# Fitting a Helical Minibinder to a Mixed Surface

A protein surface that mixes hydrophobic and charged groups poses a chemical problem: a binder must cover the oily patches without cutting off polar groups from both water and bonding partners. The site considered here, on a TIGR03086 family metal-binding protein from Micromonospora lupini, is such a surface. All structures and binding outcomes below are computed predictions, and none comes from an assay.

The target sequence: MPRLSPRGRCRISSRPPSYAGHMATQTSDLLAAAAPRTVDVVRGVADDQLDLPTPCRDYVVRDLLNHLFEVVVNFQDLAQKRQVEWAEKPDHLDDGWRDRFPVETDRLVAAWSDPSTLEGVSPGMGLPQTVIGGMALLDLIVHGWDLAVATGQPYRRPGSGLRAGPHGVRADR

The starting binder, 74 residues long: DEEIRKAKKALEEALTNEKAKKVTKKMAKSKNKAVRPFGKYAYGKYKKRDLDGNPEGAEVLLALVLLFAEEMLQ

In silico complex, binder last:
């Protein structure tokens, strides 16, 4: 039985409208806080590291970068409640991808800043928009850390905690 | 409520892949229609991992549990 809310647009909402503003602010703020450390790691991956293993059993660094890129790009469209197509083998690592990733990440953060993004259900995924926003945040942090570990980079907290990650020092070779 | 509080405490104490897998697997079976699909997604992140001890991942999972707690307390 679905959780019912007052009928708004044309679908049953799983959330009352009064929470939309709070969730949008929190989601976008969390994305904005998380993004820089993942961006730093992504930009710091060297070309000769792309085939290194990662903590994700099925993904080498190249696969994980492409997955994370696909998430960052597609979740912009999901914020607009558009349908998205998920590539089986995404390939985002063309020329200039290190400069492109922060641009797409900024677009992701901006896309989730509008309070309306958290209203209703995604027509493409059939999930509440709040859940989808949480999925984006989880991917940024979990896979940012996976890439840092795989490539020997620190997973820096802004401003203070970077000298050593949870796994100790990740010195340059 | 109680399910969320227990998940929060377990994540804070363990910060391990095994604990994250257990918590997210339990969330994936939740009757709550926001918690369940998020739990399924998060469980997928933790079930095939070779390295334990992702405290930043545990931190963000905790933050997301708190966000969903607000949604559950409508």
């Amino acid at each position: 039985m679905p959780r019912l809310s007052p009928r708004g647009r044309c679908r049953i909402s799983s959330r009352p409208p009064s929470y939309a503003g709070h969730m949008a602010t929190q989601t976008s703020d969390l994305l904005a806080a998380a993004a820089p450390r993942t961006v730093d790691v992504v930009r710091g991956v060297a070309d000769d590291q792309l085939d290194l293993p990662t903590p994700c059993r099925d993904y080498v660094v190249r696969d994980l970068l492409n997955h994370l890129f696909e998430v960052v790009v597609n979740f912009q469209d999901l914020a607009q409640k558009r349908q998205v197509e998920w590539a089986e083998k995404p390939d985002h690592l063309d020329d200039g991808w290190r400069d492109r990733f922060p641009v797409e990440t900024d677009r992701l953060v901006a896309a989730w800043s509008d309070p309306s993004t958290l209203e209703g259900v995604s027509p493409g995924m059939g999930l509440p928009q709040t859940v989808i926003g949480g999925m984006a945040l989880l991917d940024l942090i979990v896979h940012g850390w996976d890439l840092a570990v795989a490539t020997g980079q620190p997973y820096r907290r802004p401003g203070s905690g970077l000298r050593a990650g949870p796994h100790g020092v990740r010195a340059d070779r | 409520d109680e399910e969320i509080r227990k998940a929060k405490k377990a994540l804070e104490e363990a910060l391990t892949n095994e604990k994250a897998k257990k918590v997210t697997k339990k969330m994936a079976k939740s009757k709550n229609k926001a918690v369940r699909p998020f739990g399924k997604y998060a469980y997928g992140k933790y079930k095939k991992r070779d390295l334990d001890g992702n405290p930043e991942g545990a931190e963000v999972l905790l933050a997301l549990v708190l966000l969903f707690a607000e949604e559950m307390l409508q």

The binder meets the target with its third and fourth helices and the loop between them. Each candidate makes one edit to the working design, meaning the best binder so far, and is compared with it.

## The third helix

True or false: compared with the starting design, Y41L changes predicted binding very little. True. Binder Tyr41 rests against target Met135, Leu138 and Asp139, and hydrogen-bonds to the aspartate. Leucine has no hydroxyl for that bond, and the binder adopts a different pose in which Leu41 meets target His143. The new arrangement may make up for what is lost, but it offers no advantage, so Tyr41 stays.

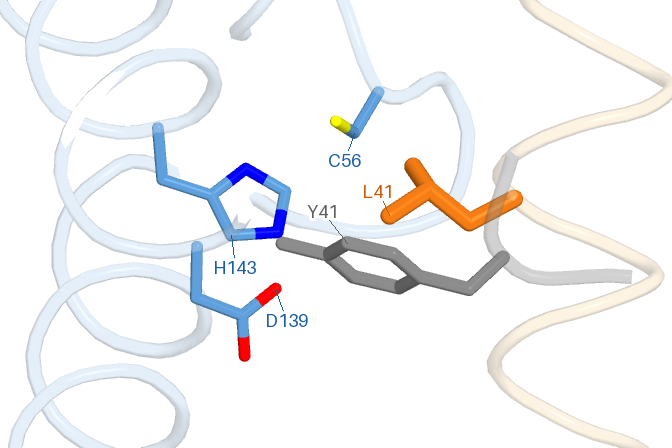
Y41L, with the old binder laid onto the new pose, showing the old side chain in gray, the new one in orange, and target Cys56, Asp139 and His143 in blue. Throughout, dashed lines are the polar contacts of just the one model drawn; only those that persist from model to model count as bonds in the text.

Does K47E hurt predicted binding? No, it helps. Binder Lys47 only grazes target Arg57, whereas Glu47 forms a hydrogen bond with it involving the backbone. Replacing a positive charge with a negative one near an arginine plausibly eases the approach, although no salt bridge appears. K47E enters the working design.

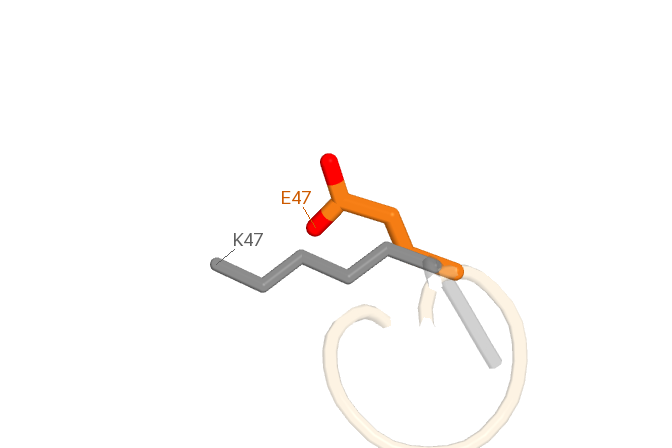
K47E, with no target residue close enough to be drawn.

Does the K48S candidate gain or lose predicted affinity? It loses a great deal. Binder Lys48 lightly brushes the target loop from Pro55 to Asp58, while Ser48 makes a backbone-to-backbone hydrogen bond with target Arg57. These contacts do not explain the loss, and Lys48 is kept.

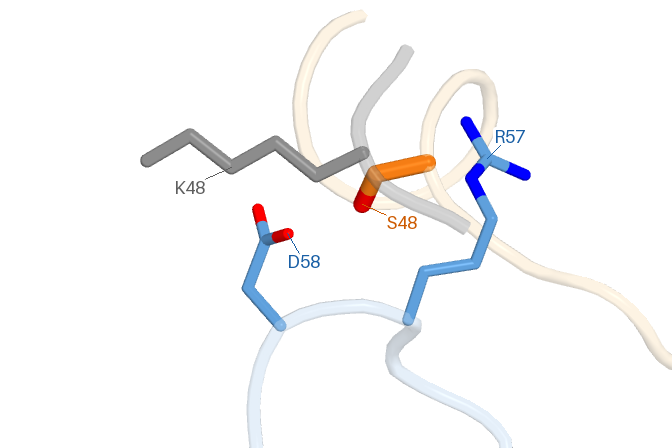
K48S beside target Arg57 and Asp58.

Which better describes the F38L candidate, a stronger or a weaker binder than the working design? A much weaker one, by prediction. Binder Phe38 lies against target Val131, while Leu38 meets Gly134 in a shifted pose. New contacts from binder Phe68 to target Met23 and from binder Glu71 to target Tyr19 do not compensate. Leucine is also hydrophobic, so the ring's size or flat shape probably matters. Phe38 stays.

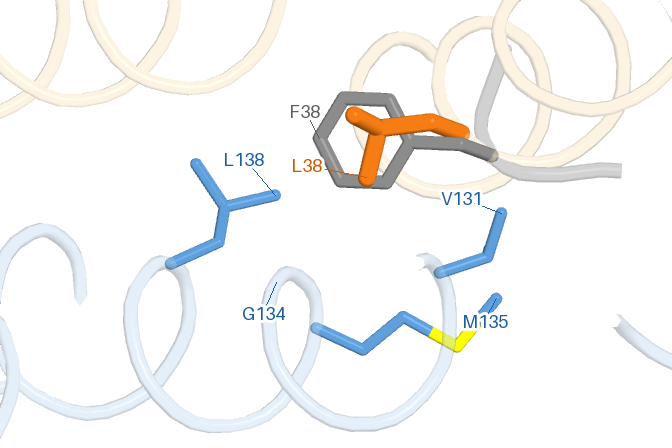
F38L with target Val131, Gly134, Met135 and Leu138.

## The fourth helix

True or false: E59P makes little difference to modelled binding. False; binding deteriorates sharply. Neither Glu59 nor Pro59 holds a steady contact with the target, yet the pose shifts. Binder Glu56 loses its salt bridge to target Arg37, and binder Val60 leaves target Leu137 and Leu138. Proline lacks the backbone amide hydrogen that helices use for bonding, so it may distort the helix that positions these neighbors. The edit is dropped.

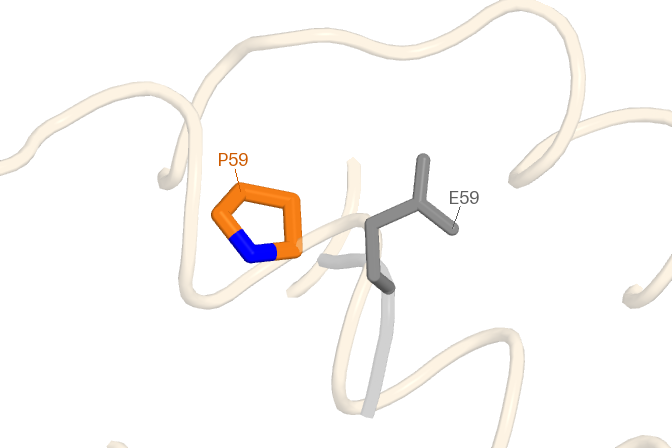
E59P, with the old binder laid onto the new pose and no target residue near enough to be drawn.

Does L67Q hurt predicted binding? No, it helps greatly. Binder Leu67 scarcely reaches target Met23, whereas Gln67 settles against target Ala24. As the pose shifts, binder Phe38 gains target Leu127, and binder Glu56 both touches and hydrogen-bonds to target Tyr19. A polar amide may suit this spot better than a poorly buried leucine, and the benefit seems to spread across the interface. L67Q joins K47E in the working design.

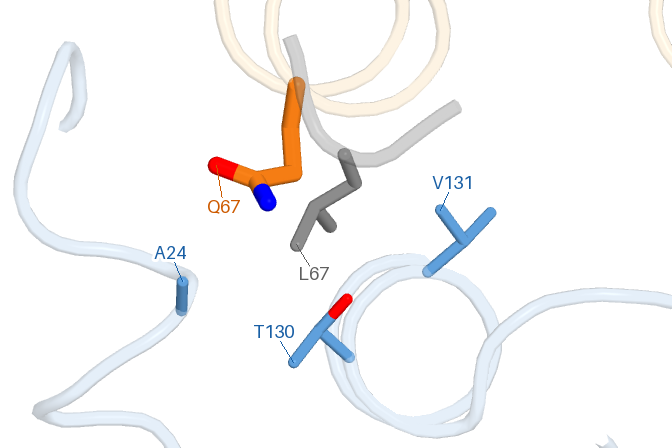
L67Q near target Ala24, Thr130 and Val131, with the old binder laid onto the new pose.

## The connecting loop and the helix before it

Decide whether the N54Q candidate gains or loses affinity. It is predicted to lose heavily. Binder Asn54 leans on target Trp145, and so does Gln54, but from a different pose. Since the amide is retained and the side chain is just one methylene longer, the loop may be sensitive to exact geometry. The shared contact alone cannot account for the result. Asn54 remains.

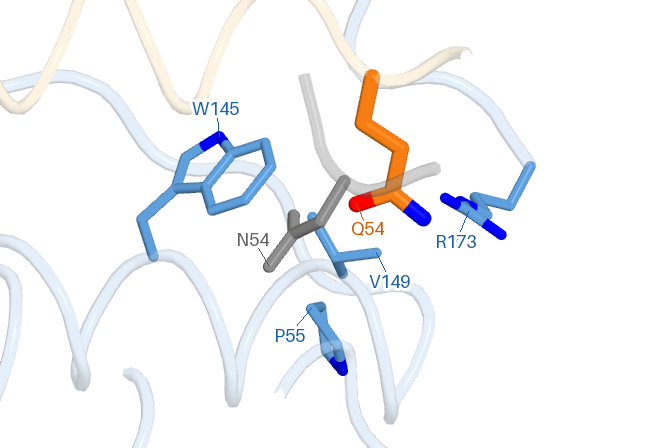
N54Q with target Pro55, Trp145 and Val149, the old binder laid onto the new pose.

Is the K45F candidate a stronger or a weaker binder than the working design? Neither; it is predicted to bind about equally well. Binder Lys45 touches target Leu138, forms a salt bridge with Asp139 and hydrogen-bonds to His143. Phe45 gives up both polar bonds and lies across target Leu138, Val142 and His143, while binder Arg49 gains contact with target Asp146. Broader packing appears to balance the lost bonds, and the edit is not carried forward.

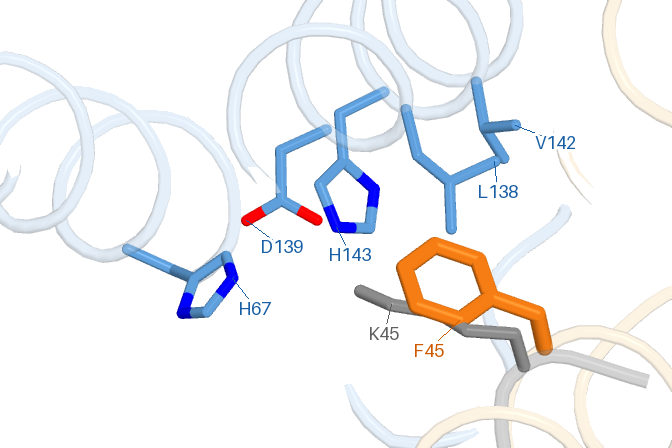
K45F among target Leu138, Asp139, Val142 and His143.

## The contact face of the fourth helix

True or false: L64E leaves predicted binding nearly unchanged. False; it becomes far weaker. Binder Leu64 nestles among target Met23, Val131, Gly134, Met135 and Leu138, and Glu64 retains only Leu138. The shifted pose adds contacts from the binder's loop, but pulls binder Phe38 off target Leu127 and Val131 and binder Lys45 off target Leu138. Stripping water from a carboxylate is probably too costly in so nonpolar a patch. Leu64 is kept.

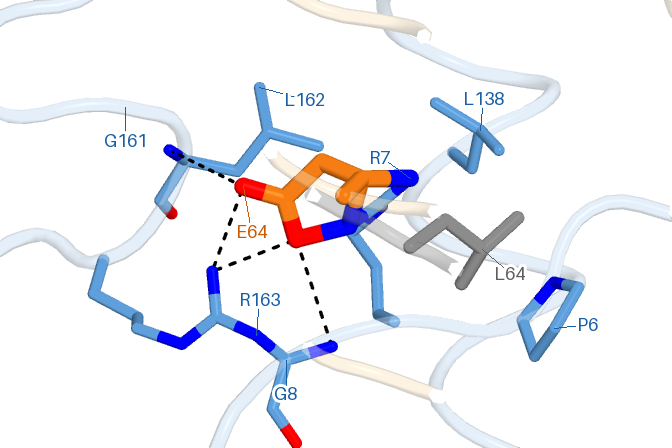
L64E with target residues including Arg7, Leu138 and Arg163, the old binder laid onto the new pose.

Does E59P hurt binding when the working design carries L67Q? Yes, it is predicted to hurt badly. Binder Glu59 now rests on target Tyr19 and forms a salt bridge with Arg157, whereas Pro59 has no stable contact and the pose is different. Lost interactions may add to the helix distortion suspected earlier, and the edit is again dropped.

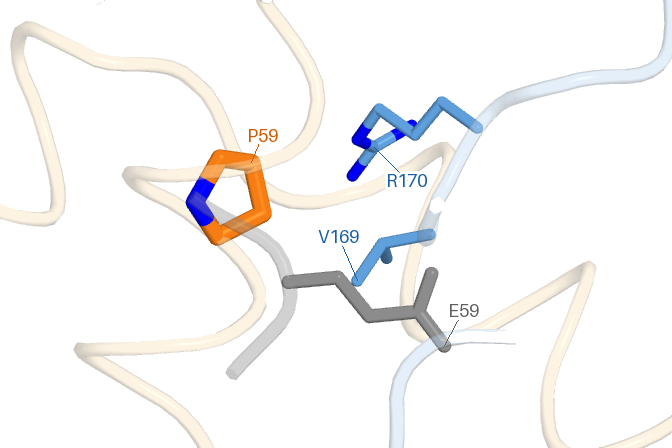
E59P near target Val169 and Arg170, with the old binder laid onto the new pose.

Does the V60K candidate gain or lose computed affinity? It loses by a wide margin. Binder Val60 fits among target Tyr19, Leu137, Leu138 and Ile141. With lysine there, the binder cannot be placed reliably, so its new contacts are unknown. A long, charged side chain is likely a poor match for this hydrophobic cluster, and Val60 stays.

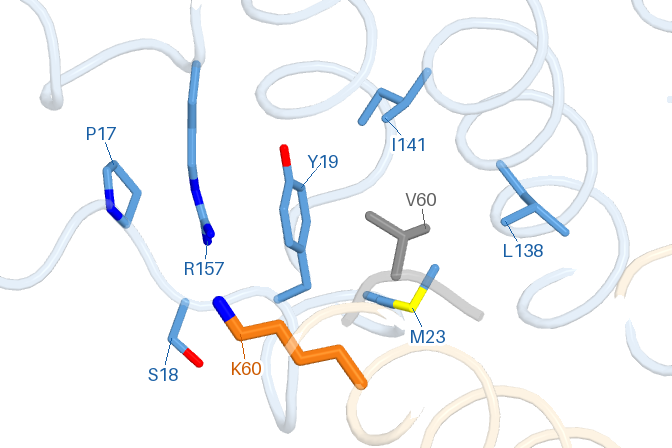
V60K laid onto the earlier design's pose, with target residues including Tyr19, Leu138 and Ile141.

Which better describes the A63S candidate, stronger or weaker? Far weaker, according to the prediction. The methyl group of binder Ala63 tucks against target Tyr19, Ala20 and Met23, while the serine version yields no trustworthy pose. One possible reason is that the added hydroxyl would be buried without a hydrogen-bond partner. Ala63 is retained.

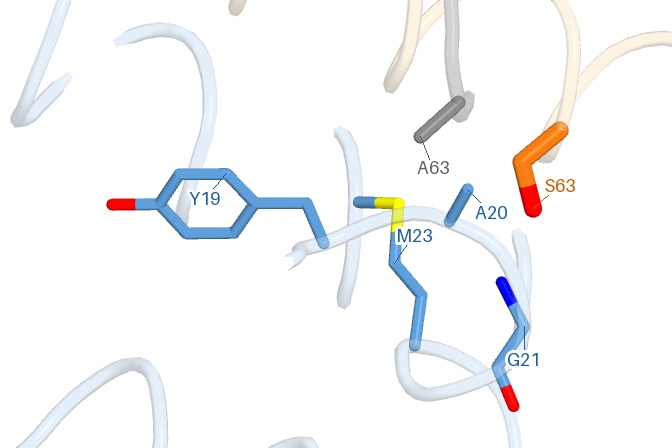
A63S laid onto the earlier design's pose, beside target Tyr19, Ala20, Gly21 and Met23.

True or false: L64H has little effect on modelled binding. False; binding deteriorates severely. Of the target patch that surrounds binder Leu64, His64 reaches only Leu138. The pose shifts, binder Glu47 loses its hydrogen bond to target Arg57, and binder Glu56 parts from target Tyr19. Histidine is usually neutral, so this result and L64E together suggest that polarity or shape matters here, beyond charge alone. Leu64 stays.

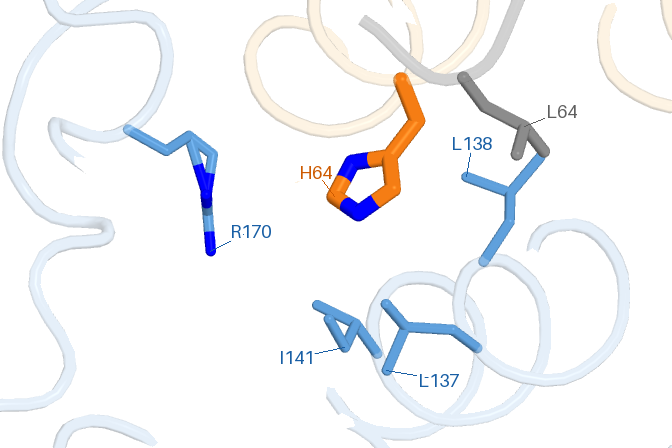
L64H with target Leu137, Leu138, Ile141 and Arg170, the old binder laid onto the new pose.

## Across both helices

Does K45Y hurt predicted binding? No, it helps. Binder Tyr45 keeps the lysine's contact with target Leu138 and adds Val142. It gives up the hydrogen bond to target His143 and replaces the salt bridge to Asp139 with a hydrogen bond. Phenylalanine only broke even here, and tyrosine differs from it by a hydroxyl, so the gain likely comes from packing a ring while still satisfying the aspartate. K45Y enters the working design.

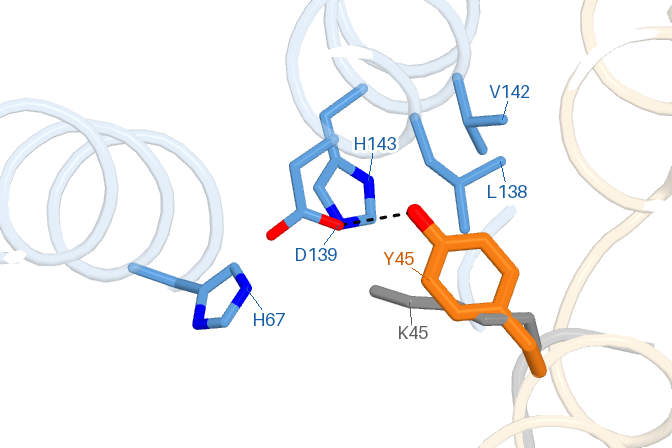
K45Y among target Leu138, Asp139, Val142 and His143.

Decide whether the F68H candidate gains or loses affinity. It loses affinity in the prediction. Binder Phe68 presses against target Leu127 and Val131, but His68 only skims them, and the pose shifts. The smaller, more polar ring probably covers these aliphatic side chains less well. Phe68 is kept.

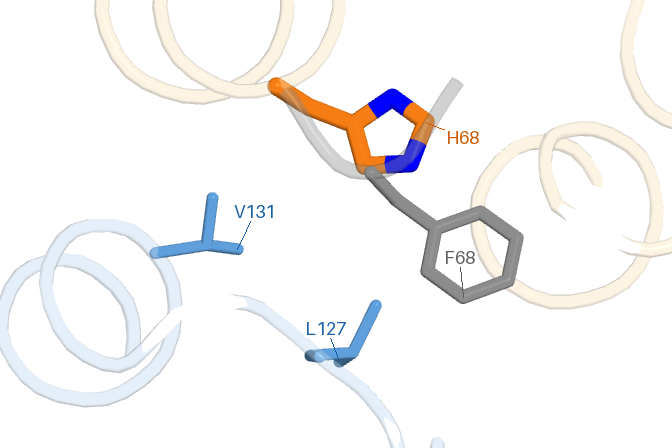
F68H beside target Leu127 and Val131.

Is the E59L candidate a stronger or a weaker binder than the working design? It is predicted to be much weaker. Binder Glu59 contacts target Tyr19 and pairs with Arg157, while Leu59 finds no lasting partner. Binder Glu56 and Val60 also lose target Tyr19, although binder Leu64 gains target Leu138. Leucine is comfortable in helices, which suggests that the glutamate's own interactions matter in this design, apart from any backbone strain that proline causes. Glu59 remains.

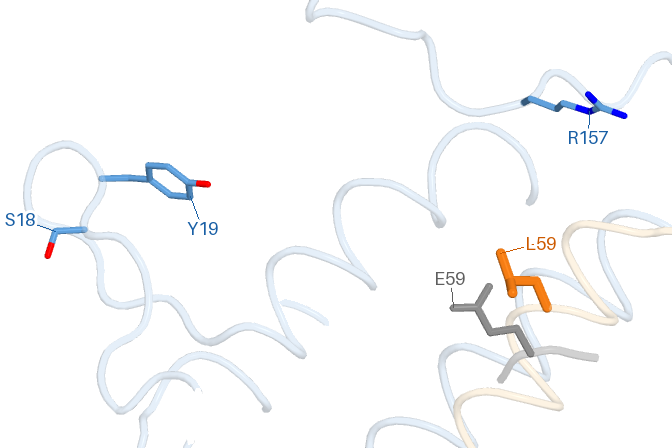
E59L with target Ser18, Tyr19 and Arg157.

True or false: F38S changes predicted binding very little. False; it falls steeply. Binder Phe38 covers target Leu127 and Val131, whereas Ser38 makes no consistent contact. In the shifted pose, binder Asp50 leaves target Trp145 and binder Glu56 leaves target Tyr19. As with F38L, removing the large ring seems to unseat the binder, so the edit is dropped.

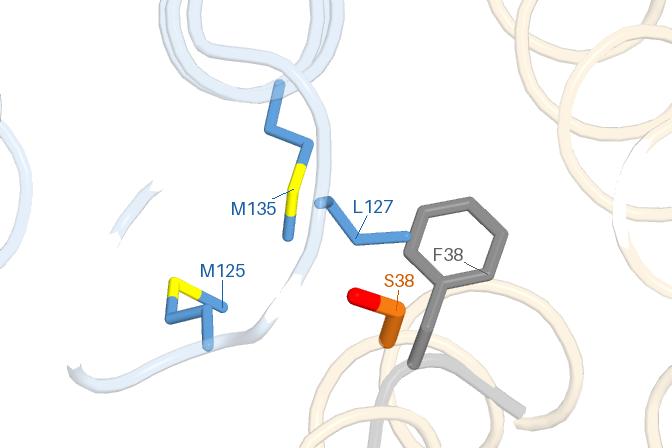
F38S near target Met125, Leu127 and Met135, with the old binder laid onto the new pose.

## The whole interface

The best design overall is K47E+L67Q+K45Y. It is predicted to bind far better than the starting design, and its interface is modelled with confidence.

Its sequence: DEEIRKAKKALEEALTNEKAKKVTKKMAKSKNKAVRPFGKYAYGYYEKRDLDGNPEGAEVLLALVLQFAEEMLQ

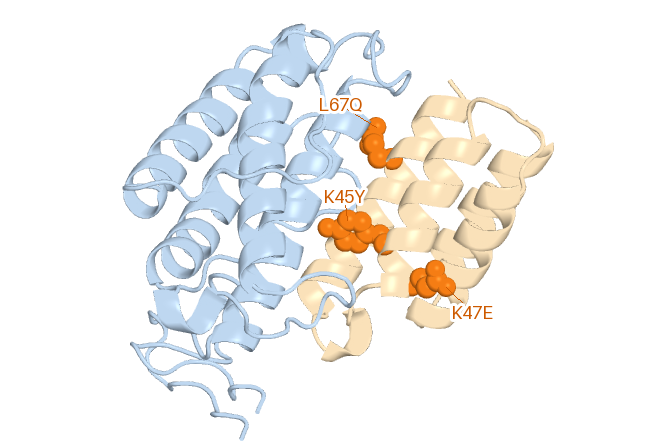
The final complex, with the target in pale blue, the binder in pale orange, and side chains that differ from the start as orange spheres.

The predictions favor a nonpolar center on the binder's fourth helix: compact Val60 against target Leu137, Leu138 and Ile141, small Ala63 against target Tyr19, Ala20 and Met23, and Leu64 against target Met23, Val131, Gly134 and Met135. Beside this center, they favor phenylalanine at binder positions 38 and 68, both covering target Leu127 and Val131.

Around that packing, they favor polar groups with partners. Binder Tyr45 combines ring contacts with a hydrogen bond to target Asp139, and binder Gln67 touches target Ala24 and, in the final model, hydrogen-bonds to Thr130. Glutamates suit the target's arginines, with binder Glu47 near target Arg57, and binder Glu56 and Glu59 engaging target Arg157 as well as Tyr19.

The predictions disfavor the polar or charged replacements tried at binder positions 60, 63 and 64, smaller side chains at 38 and 68, and proline or leucine at 59. They also favor keeping binder Lys48 and Asn54, although the contacts do not show why.